# Fitting a nanobody to a phage tail assembly chaperone

How does a binder cover greasy helical side chains when acidic residues and exposed loop backbone lie right beside them? Burying the former is favorable, but every polar group stripped of water needs a new partner. That is the problem posed by this site on a phage tail assembly chaperone protein (E, or 41 or 14) from Ruminococcus.

The target sequence, possibly a single domain: MPKTLNFNKMQKPSLRIELADEKHTTIFVMPPTKGEIEAFGEISAKLGGNKLDEAIEMCAKLMSHNIAKIPITAETLADWDIYDIQMFYRTYIDYLLEIKNSKN

The starting nanobody, our first baseline: QVQLVETGGGLVQTGGSLRLSCKASGRRVRRFPMGWFRQAPGKERDFVAKIIGRGGITTYADSVKGRFTISRDNASNMVYLLMNNLKPEDTAVYYCAAQDNVWSLGDSAEDFGYWGQGTQVTVSS

Predicted starting complex, target first:
Amino acid sequence: MPKTLNFNKMQKPSLRIELADEKHTTIFVMPPTKGEIEAFGEISAKLGGNKLDEAIEMCAKLMSHNIAKIPITAETLADWDIYDIQMFYRTYIDYLLEIKNSKN
Amino acid sequence: QVQLVETGGGLVQTGGSLRLSCKASGRRVRRFPMGWFRQAPGKERDFVAKIIGRGGITTYADSVKGRFTISRDNASNMVYLLMNNLKPEDTAVYYCAAQDNVWSLGDSAEDFGYWGQGTQVTVSS
Repeated sequence: MPKTLNFNKMQKPSLRIELADEKHTTIFVMPPTKGEIEAFGEISAKLGGNKLDEAIEMCAKLMSHNIAKIPITAETLADWDIYDIQMFYRTYIDYLLEIKNSKN
Repeated sequence: QVQLVETGGGLVQTGGSLRLSCKASGRRVRRFPMGWFRQAPGKERDFVAKIIGRGGITTYADSVKGRFTISRDNASNMVYLLMNNLKPEDTAVYYCAAQDNVWSLGDSAEDFGYWGQGTQVTVSS
């Protein structure tokens, strides 16, 4: 196979998350797809705020896009409360800003 | 799907006690803010008590503080309202409710998207 050094394919930062399961599973969330960005924006922009069920499903969807391809579902996040969801959203927004600021 | 079922209502004399129970299905009571509301005839649903988060942080309406205690059992997925020193003004249909708004920490009925059928509490003078 040809060997290529391509500066446009430099490794992008991932978001490291340690789950609160018994094994403290660690996942590395990759940058979102365009579809994921659009879905996140739609929920975040909804009038009257986000529903908890929709927010949990969005968290699971975003986290499922991880390097190890570990499936994350609402059941995986069964122990998350409203404060965990809020913290994930805040952290994920910061991550998106870091990706944006690091692009050249 | 989410179902909330209240039990434990009834007729009690002034100064008496009752414990209401709410069995939740389809949702973990630890995850979602859980609360109790009450509705007297001709009035809106009024906030009574709420329990939030893994730590079980509680808040109460001023009219019931010191007399009512909200609690939960995460293993059985139950929420309770212990009502002591009941007064005729506590007479109402009591509803178990679950909050479904991520950004609102208010105690308004609009912040709660899942409701039980209600249980009648009647306090005689």

Every structure and every change in binding here is predicted by computation, not measured. Positions run sequentially along each chain, with no antibody numbering scheme, and all mutations are in the binder.

## 1. Positions 30 and 101

We begin with R to K at position 30 in CDR1 and N to D at position 101 in CDR3. Predicted affinity is essentially unchanged, so the baseline stays. Lysine keeps the positive charge and the salt bridge to target D79. At 101, hydrogen bonding moves from the backbone of target G48 to that of G49 and N50, apparently an even trade.

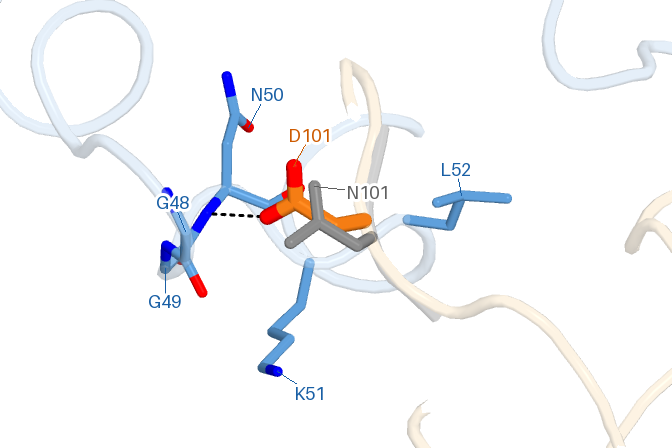
N to D at position 101 beside target G48 to L52, with the old side chain gray, the new one orange and target residues blue. Here and below, any dashes link polar atoms that lie close in one sampled model; a bond that most other predictions lack is treated as absent in the text.

## 2. Positions 31 and 33

Next come R to S at position 31 and P to I at position 33, both in CDR1. Predicted affinity is lower. In the baseline, binder R31 hydrogen-bonds to the backbone of target L77 and W80, and P33 rests against target I82. The mutant cannot be placed reliably. Serine may be too short to replace arginine, but neither mutation is tested alone.

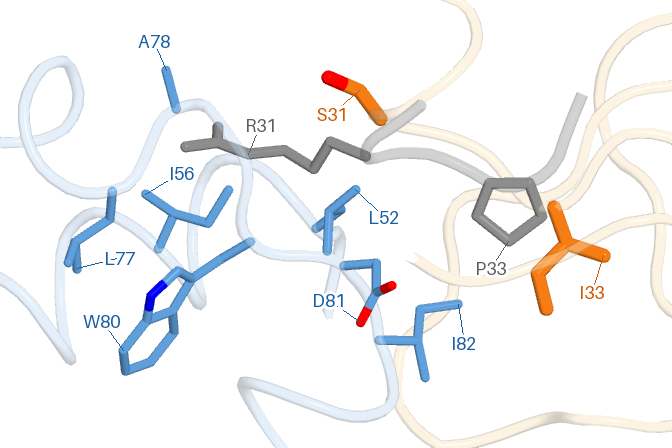
R to S at position 31 and P to I at position 33, with target L77, W80 and I82.

## 3. Positions 28, 102 and 114

This mutant carries R to F at position 28, V to S at position 102 and Y to G at position 114. It has lower predicted affinity, and its binding mode is uncertain. Originally, R28 touches target A78, Y114 hydrogen-bonds to target D53, and V102 in CDR3 nestles among target L52, A55 and I85. A polar serine plausibly suits that greasy spot poorly.

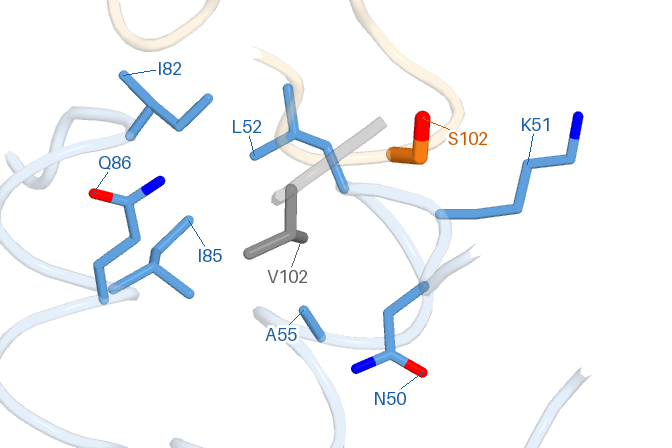
V to S at position 102, overlaid on the earlier pose, near target L52, A55 and I85.

## 4. Positions 31 and 52

Now take R to M at position 31 with I to M at position 52 in CDR2. Predicted affinity is higher, and this becomes the baseline. M31 gives up arginine's side-chain hydrogen bonds, lies against target I56 and D81, and keeps the backbone pairing with target I82. M52 touches target Y83, as isoleucine does.

The whole binder also shifts: R28 gains a salt bridge to target D53, while R30 loses its bridge to target D79. A flexible, nonpolar side chain may suit the surface around I56, but the credit belongs to the pair.

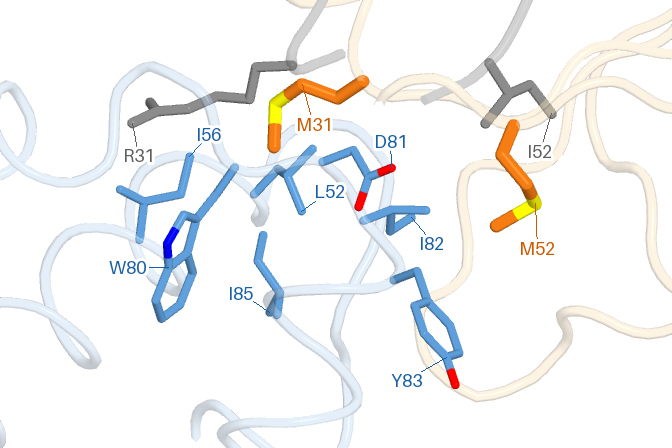
R to M at position 31 and I to M at position 52, with target I56, D81, I82 and Y83.

## 5. Positions 32, 33 and 100

Here we have F to Y at position 32, P to I at position 33 and D to G at position 100. The result is higher predicted affinity, and all three are carried forward. Y32 keeps the contact with target L52 and adds hydrogen bonds to the backbone of N50 and L52. I33 takes over proline's contact with target I82.

In CDR3, D100 only grazes the target in the baseline, whereas G100 and its neighbor N101 bond through their backbones to target N50. Glycine probably lets the two loops approach more closely.

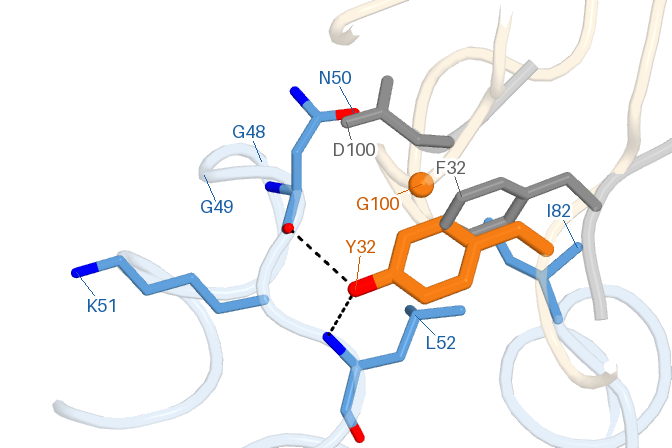
D to G at position 100 and F to Y at position 32, beside target G48 to L52.

## 6. Positions 30 and 113

With R to Y at position 30 and G to R at position 113, predicted affinity is lower. R30's hydrogen bond to the backbone of target A78 disappears, and tyrosine hardly engages. R113 in CDR3 finds no lasting partner. Binder M31 also loses target I56 and D81, and new contacts from binder I33 and R54 seem not to compensate.

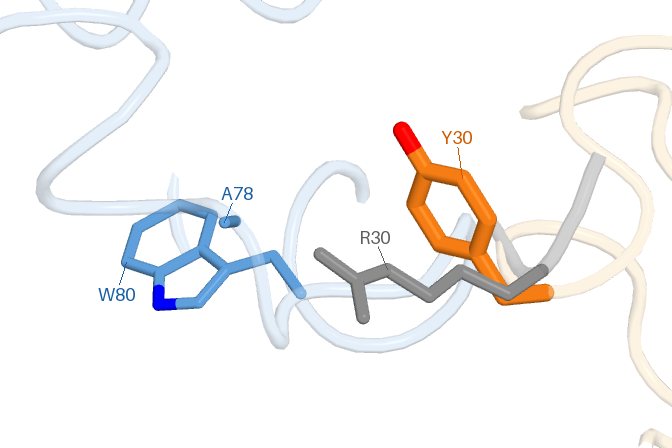
R to Y at position 30, near target A78 and W80.

## 7. Positions 27, 53 and 101

Consider R to I at position 27, G to P at position 53 and N to D at position 101. Predicted affinity is far lower, with no dependable model of the complex. Isoleucine cannot keep R27's salt bridge to target D53, and proline may disturb the backbone bond from binder G53 to target D81. Aspartate at 101 is tolerated in the first mutant, though on a different baseline.

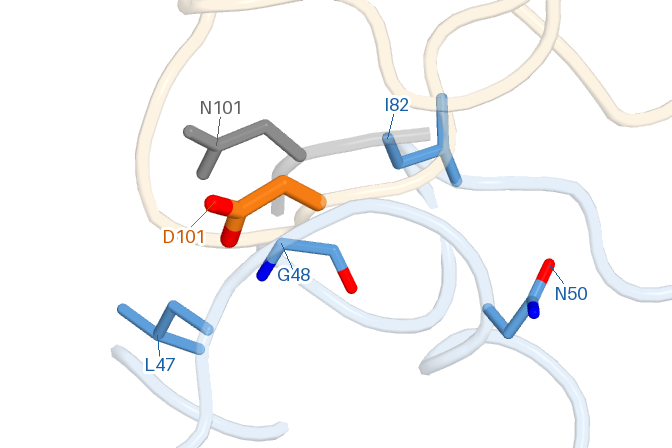
N to D at position 101, with target L47, G48, N50 and I82.

## 8. Positions 28, 32 and 33

The mutations are R to T at position 28, Y to F at position 32 and I to P at position 33. Together they give much lower predicted affinity. T28 reaches the backbone of target G49 but forfeits arginine's salt bridges to target D53 and E57. F32 still touches target L52, without a hydroxyl to bond to the loop, and P33 still meets target I82. Lost polar contacts are the likely cost.

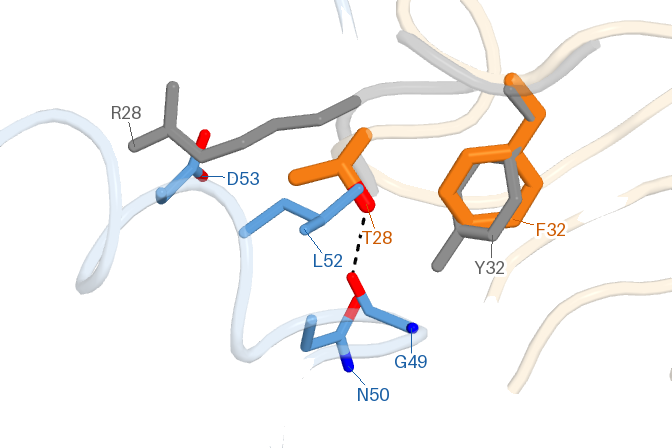
R to T at position 28 and Y to F at position 32, with the old binder overlaid on the new pose, near target G49, N50, L52 and D53.

## 9. Positions 31, 32 and 102

What about M to Y at position 31, Y to M at position 32 and V to F at position 102? Predicted affinity is far lower, and the binder's placement is unresolved. In the baseline, V102 fits among target L47, I82, I85 and Q86, where a phenyl ring may be too large. Methionine at 32 also lacks the hydroxyl that bonds to the target's loop.

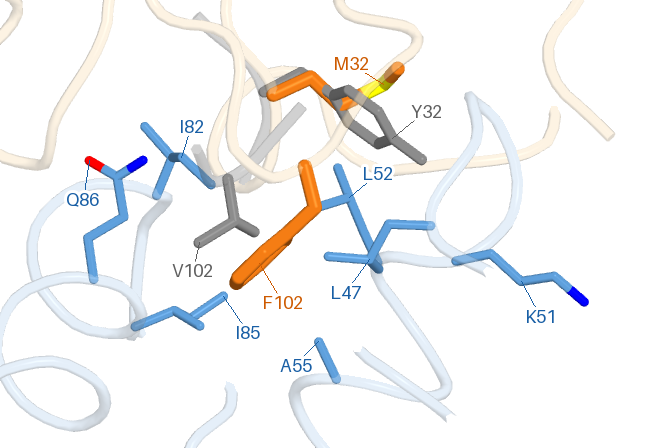
V to F at position 102 and Y to M at position 32, with target L47, L52, I85 and Q86.

## 10. Positions 28, 55 and 114

This mutant combines R to Y at position 28, G to R at position 55 and Y to F at position 114. Its predicted affinity is higher, making it the baseline. Y28 replaces arginine's salt bridges with a hydrogen bond to target E57 and spreads across target D53, I56, E57 and A74. Binder R27 switches its salt bridge from target D53 to E57.

In CDR2, where glycine offers no steady contact, R55 pairs with target D81 and D84 and leans on Y83, a natural match for this acidic patch. F114 loses tyrosine's hydrogen bond to target N50, a loss the gains appear to outweigh.

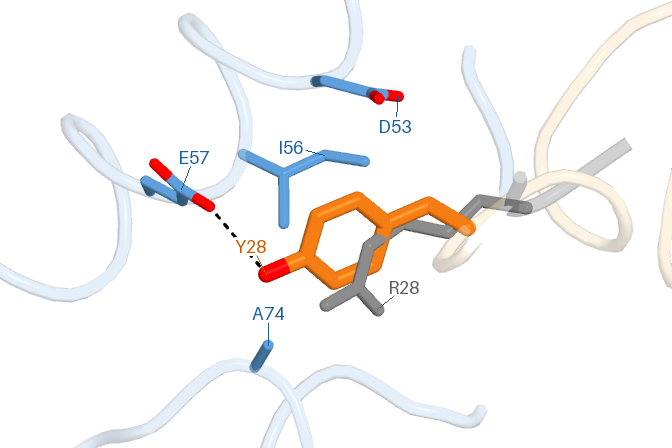
R to Y at position 28, with target D53, I56, E57 and A74.

## 11. Positions 28, 101 and 111

We turn to Y to V at position 28, N to S at position 101 and D to Y at position 111. Predicted affinity comes out much lower, and no trustworthy pose emerges. Valine probably cannot span the helix as Y28 does. Binder N101 bonds to target G48 and N50, and D111's backbone to N50, so CDR3's hold on that loop may suffer too.

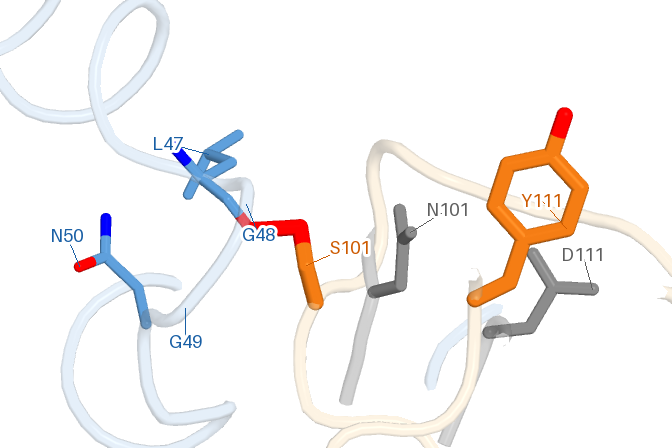
N to S at position 101 and D to Y at position 111, beside target L47 to N50.

## 12. Positions 54, 100 and 113

Changing R to Y at position 54, G to D at position 100 and G to I at position 113 leaves predicted affinity far lower. Only the baseline offers reliable contacts: R54 lies against target D79, both glycines bond to target N50, and G100 also pairs with the backbone of target K51 and L52. Added side chains could obstruct so close an approach.

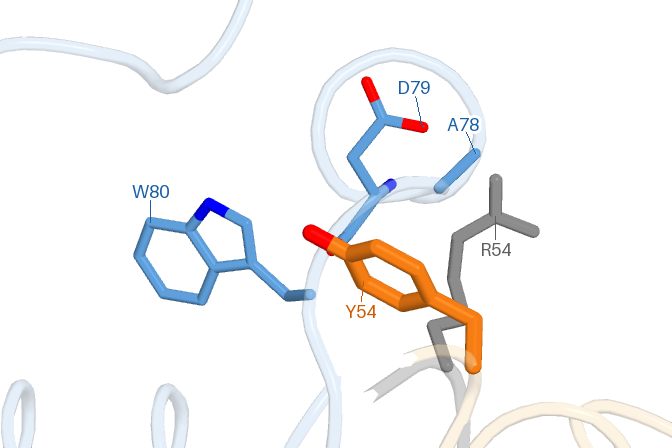
R to Y at position 54, overlaid on the earlier pose, near target A78, D79 and W80.

## 13. Positions 28, 31 and 32

Within CDR1, we now have Y to T at position 28, M to Y at position 31 and Y to L at position 32. Predicted affinity is much lower. T28 and L32 merely skim the surface, losing the hydrogen bonds to target E57 and D53. Y31 keeps target I56 but leaves L77 and W80. The binder shifts, and R55 loses its salt bridges, so the effects extend into CDR2.

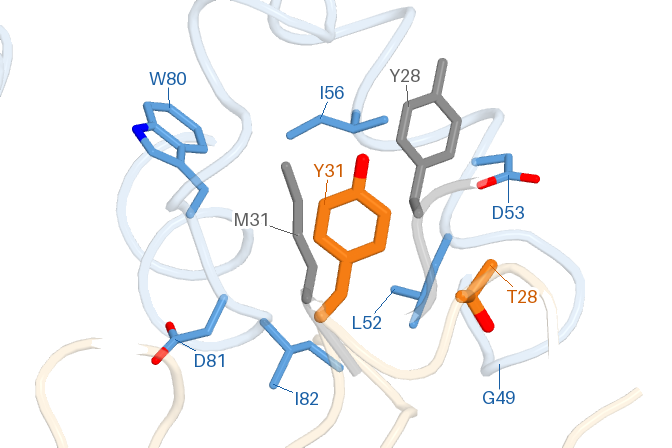
M to Y at position 31 and Y to T at position 28, with target L52, D53, I56 and I82.

## 14. Positions 31, 100 and 114

Three starting residues return: M to R at position 31, G to D at position 100 and F to Y at position 114. The mutant has far lower predicted affinity. R31 regains bonds to the target's backbone, D100 forms a salt bridge with target K51, and Y114 has no stable partner. These contacts alone do not explain the drop. The cost may lie elsewhere, as Y28 loses its packing against target I56 and E57, and N101 its bond to target N50.

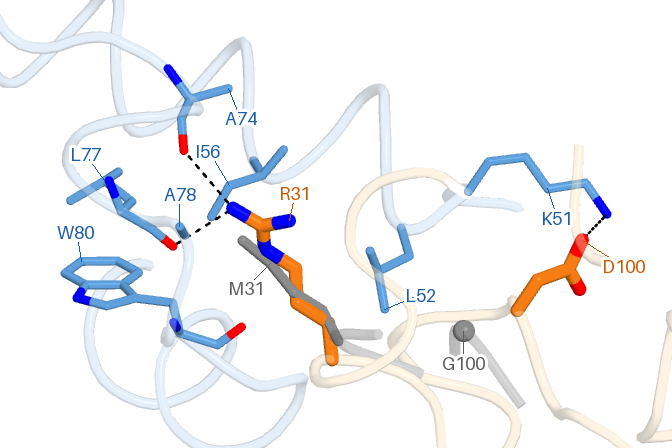
M to R at position 31 and G to D at position 100, with target K51, L52, L77 and W80.

## 15. Positions 32, 53 and 111

For Y to M at position 32, G to K at position 53 and D to F at position 111, predicted affinity is far lower. M32 loses the hydrogen bond to target D53 and scarcely reaches L52, while F111 lets go of target N50. K53 finds target A78 and D79, but binder Y28 slips off target E57 and A74, apparently a poor exchange.

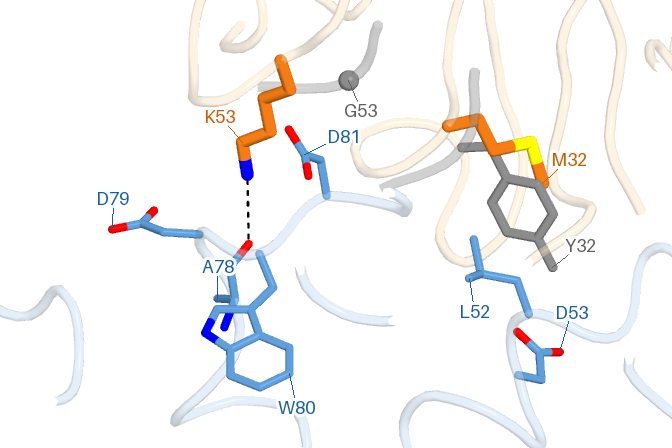
Y to M at position 32 and G to K at position 53, with target L52, D53, A78 and D79.

## 16. Positions 100 and 111

In CDR3, take G to L at position 100 and D to E at position 111. Predicted affinity is much lower, and the complex cannot be modelled with confidence. Both baseline residues bond to target N50 through their backbones. Leucine may crowd that loop, consistent with the aspartate mutants at 100, although glutamate's share cannot be separated.

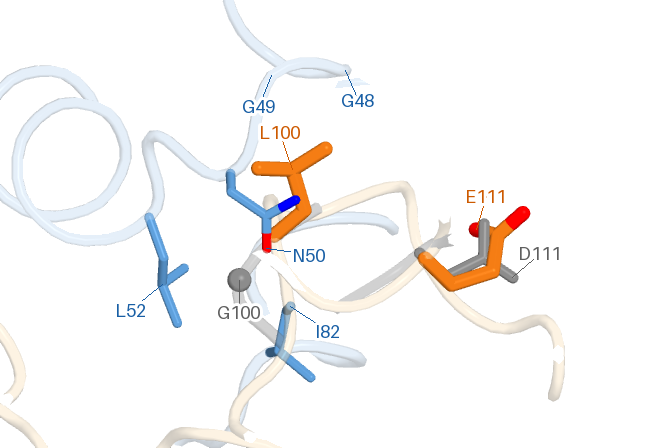
G to L at position 100 and D to E at position 111, overlaid on the earlier pose, near target G48, G49, N50 and L52.

## What this target wants

The best design is mutant 10, which inherits the mutations of mutants 4 and 5. Its predicted affinity is far higher than the starting nanobody's, and its interface is modelled with confidence.

Its sequence: QVQLVETGGGLVQTGGSLRLSCKASGRYVRMYIMGWFRQAPGKERDFVAKIMGRRGITTYADSVKGRFTISRDNASNMVYLLMNNLKPEDTAVYYCAAQGNVWSLGDSAEDFGFWGQGTQVTVSS

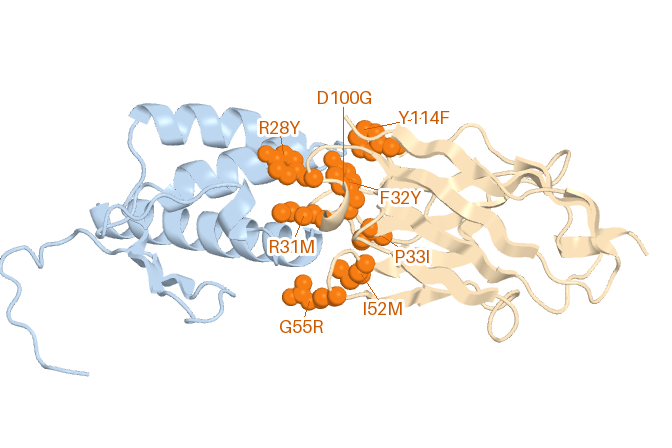
The final complex, with the target pale blue, the binder pale orange and side chains that differ from the start as orange spheres.

Because the mutations come in groups, preferences at single positions remain inferences. In CDR1, the predictions favor side chains that pack and hydrogen-bond at once: Y28 across target I56 and E57, and Y32 at target L52 and D53. Between them, a flexible, nonpolar M31 meets target I56, L77 and W80. Positive charge is favored where it meets acids, with R27 at target E57 and R55 at target D81 and D84.

In CDR3, the predictions favor glycine at 100 and 113, which join N101 and D111 in bonding through the backbone to target N50. A compact V102, with W103 and L105, covers the largely hydrophobic target surface around L47, I82, I85 and Y89, while I33 and M52 rest on target I82 and Y83.

The predictions disfavor mutants that add side chains at 100 or 113, replace the tyrosines at 28 and 32 with smaller residues, put tyrosine at 31, or make 102 polar or bulky. Even a new salt bridge seems a poor bargain here if it costs packing on the helix or backbone bonds to the loop.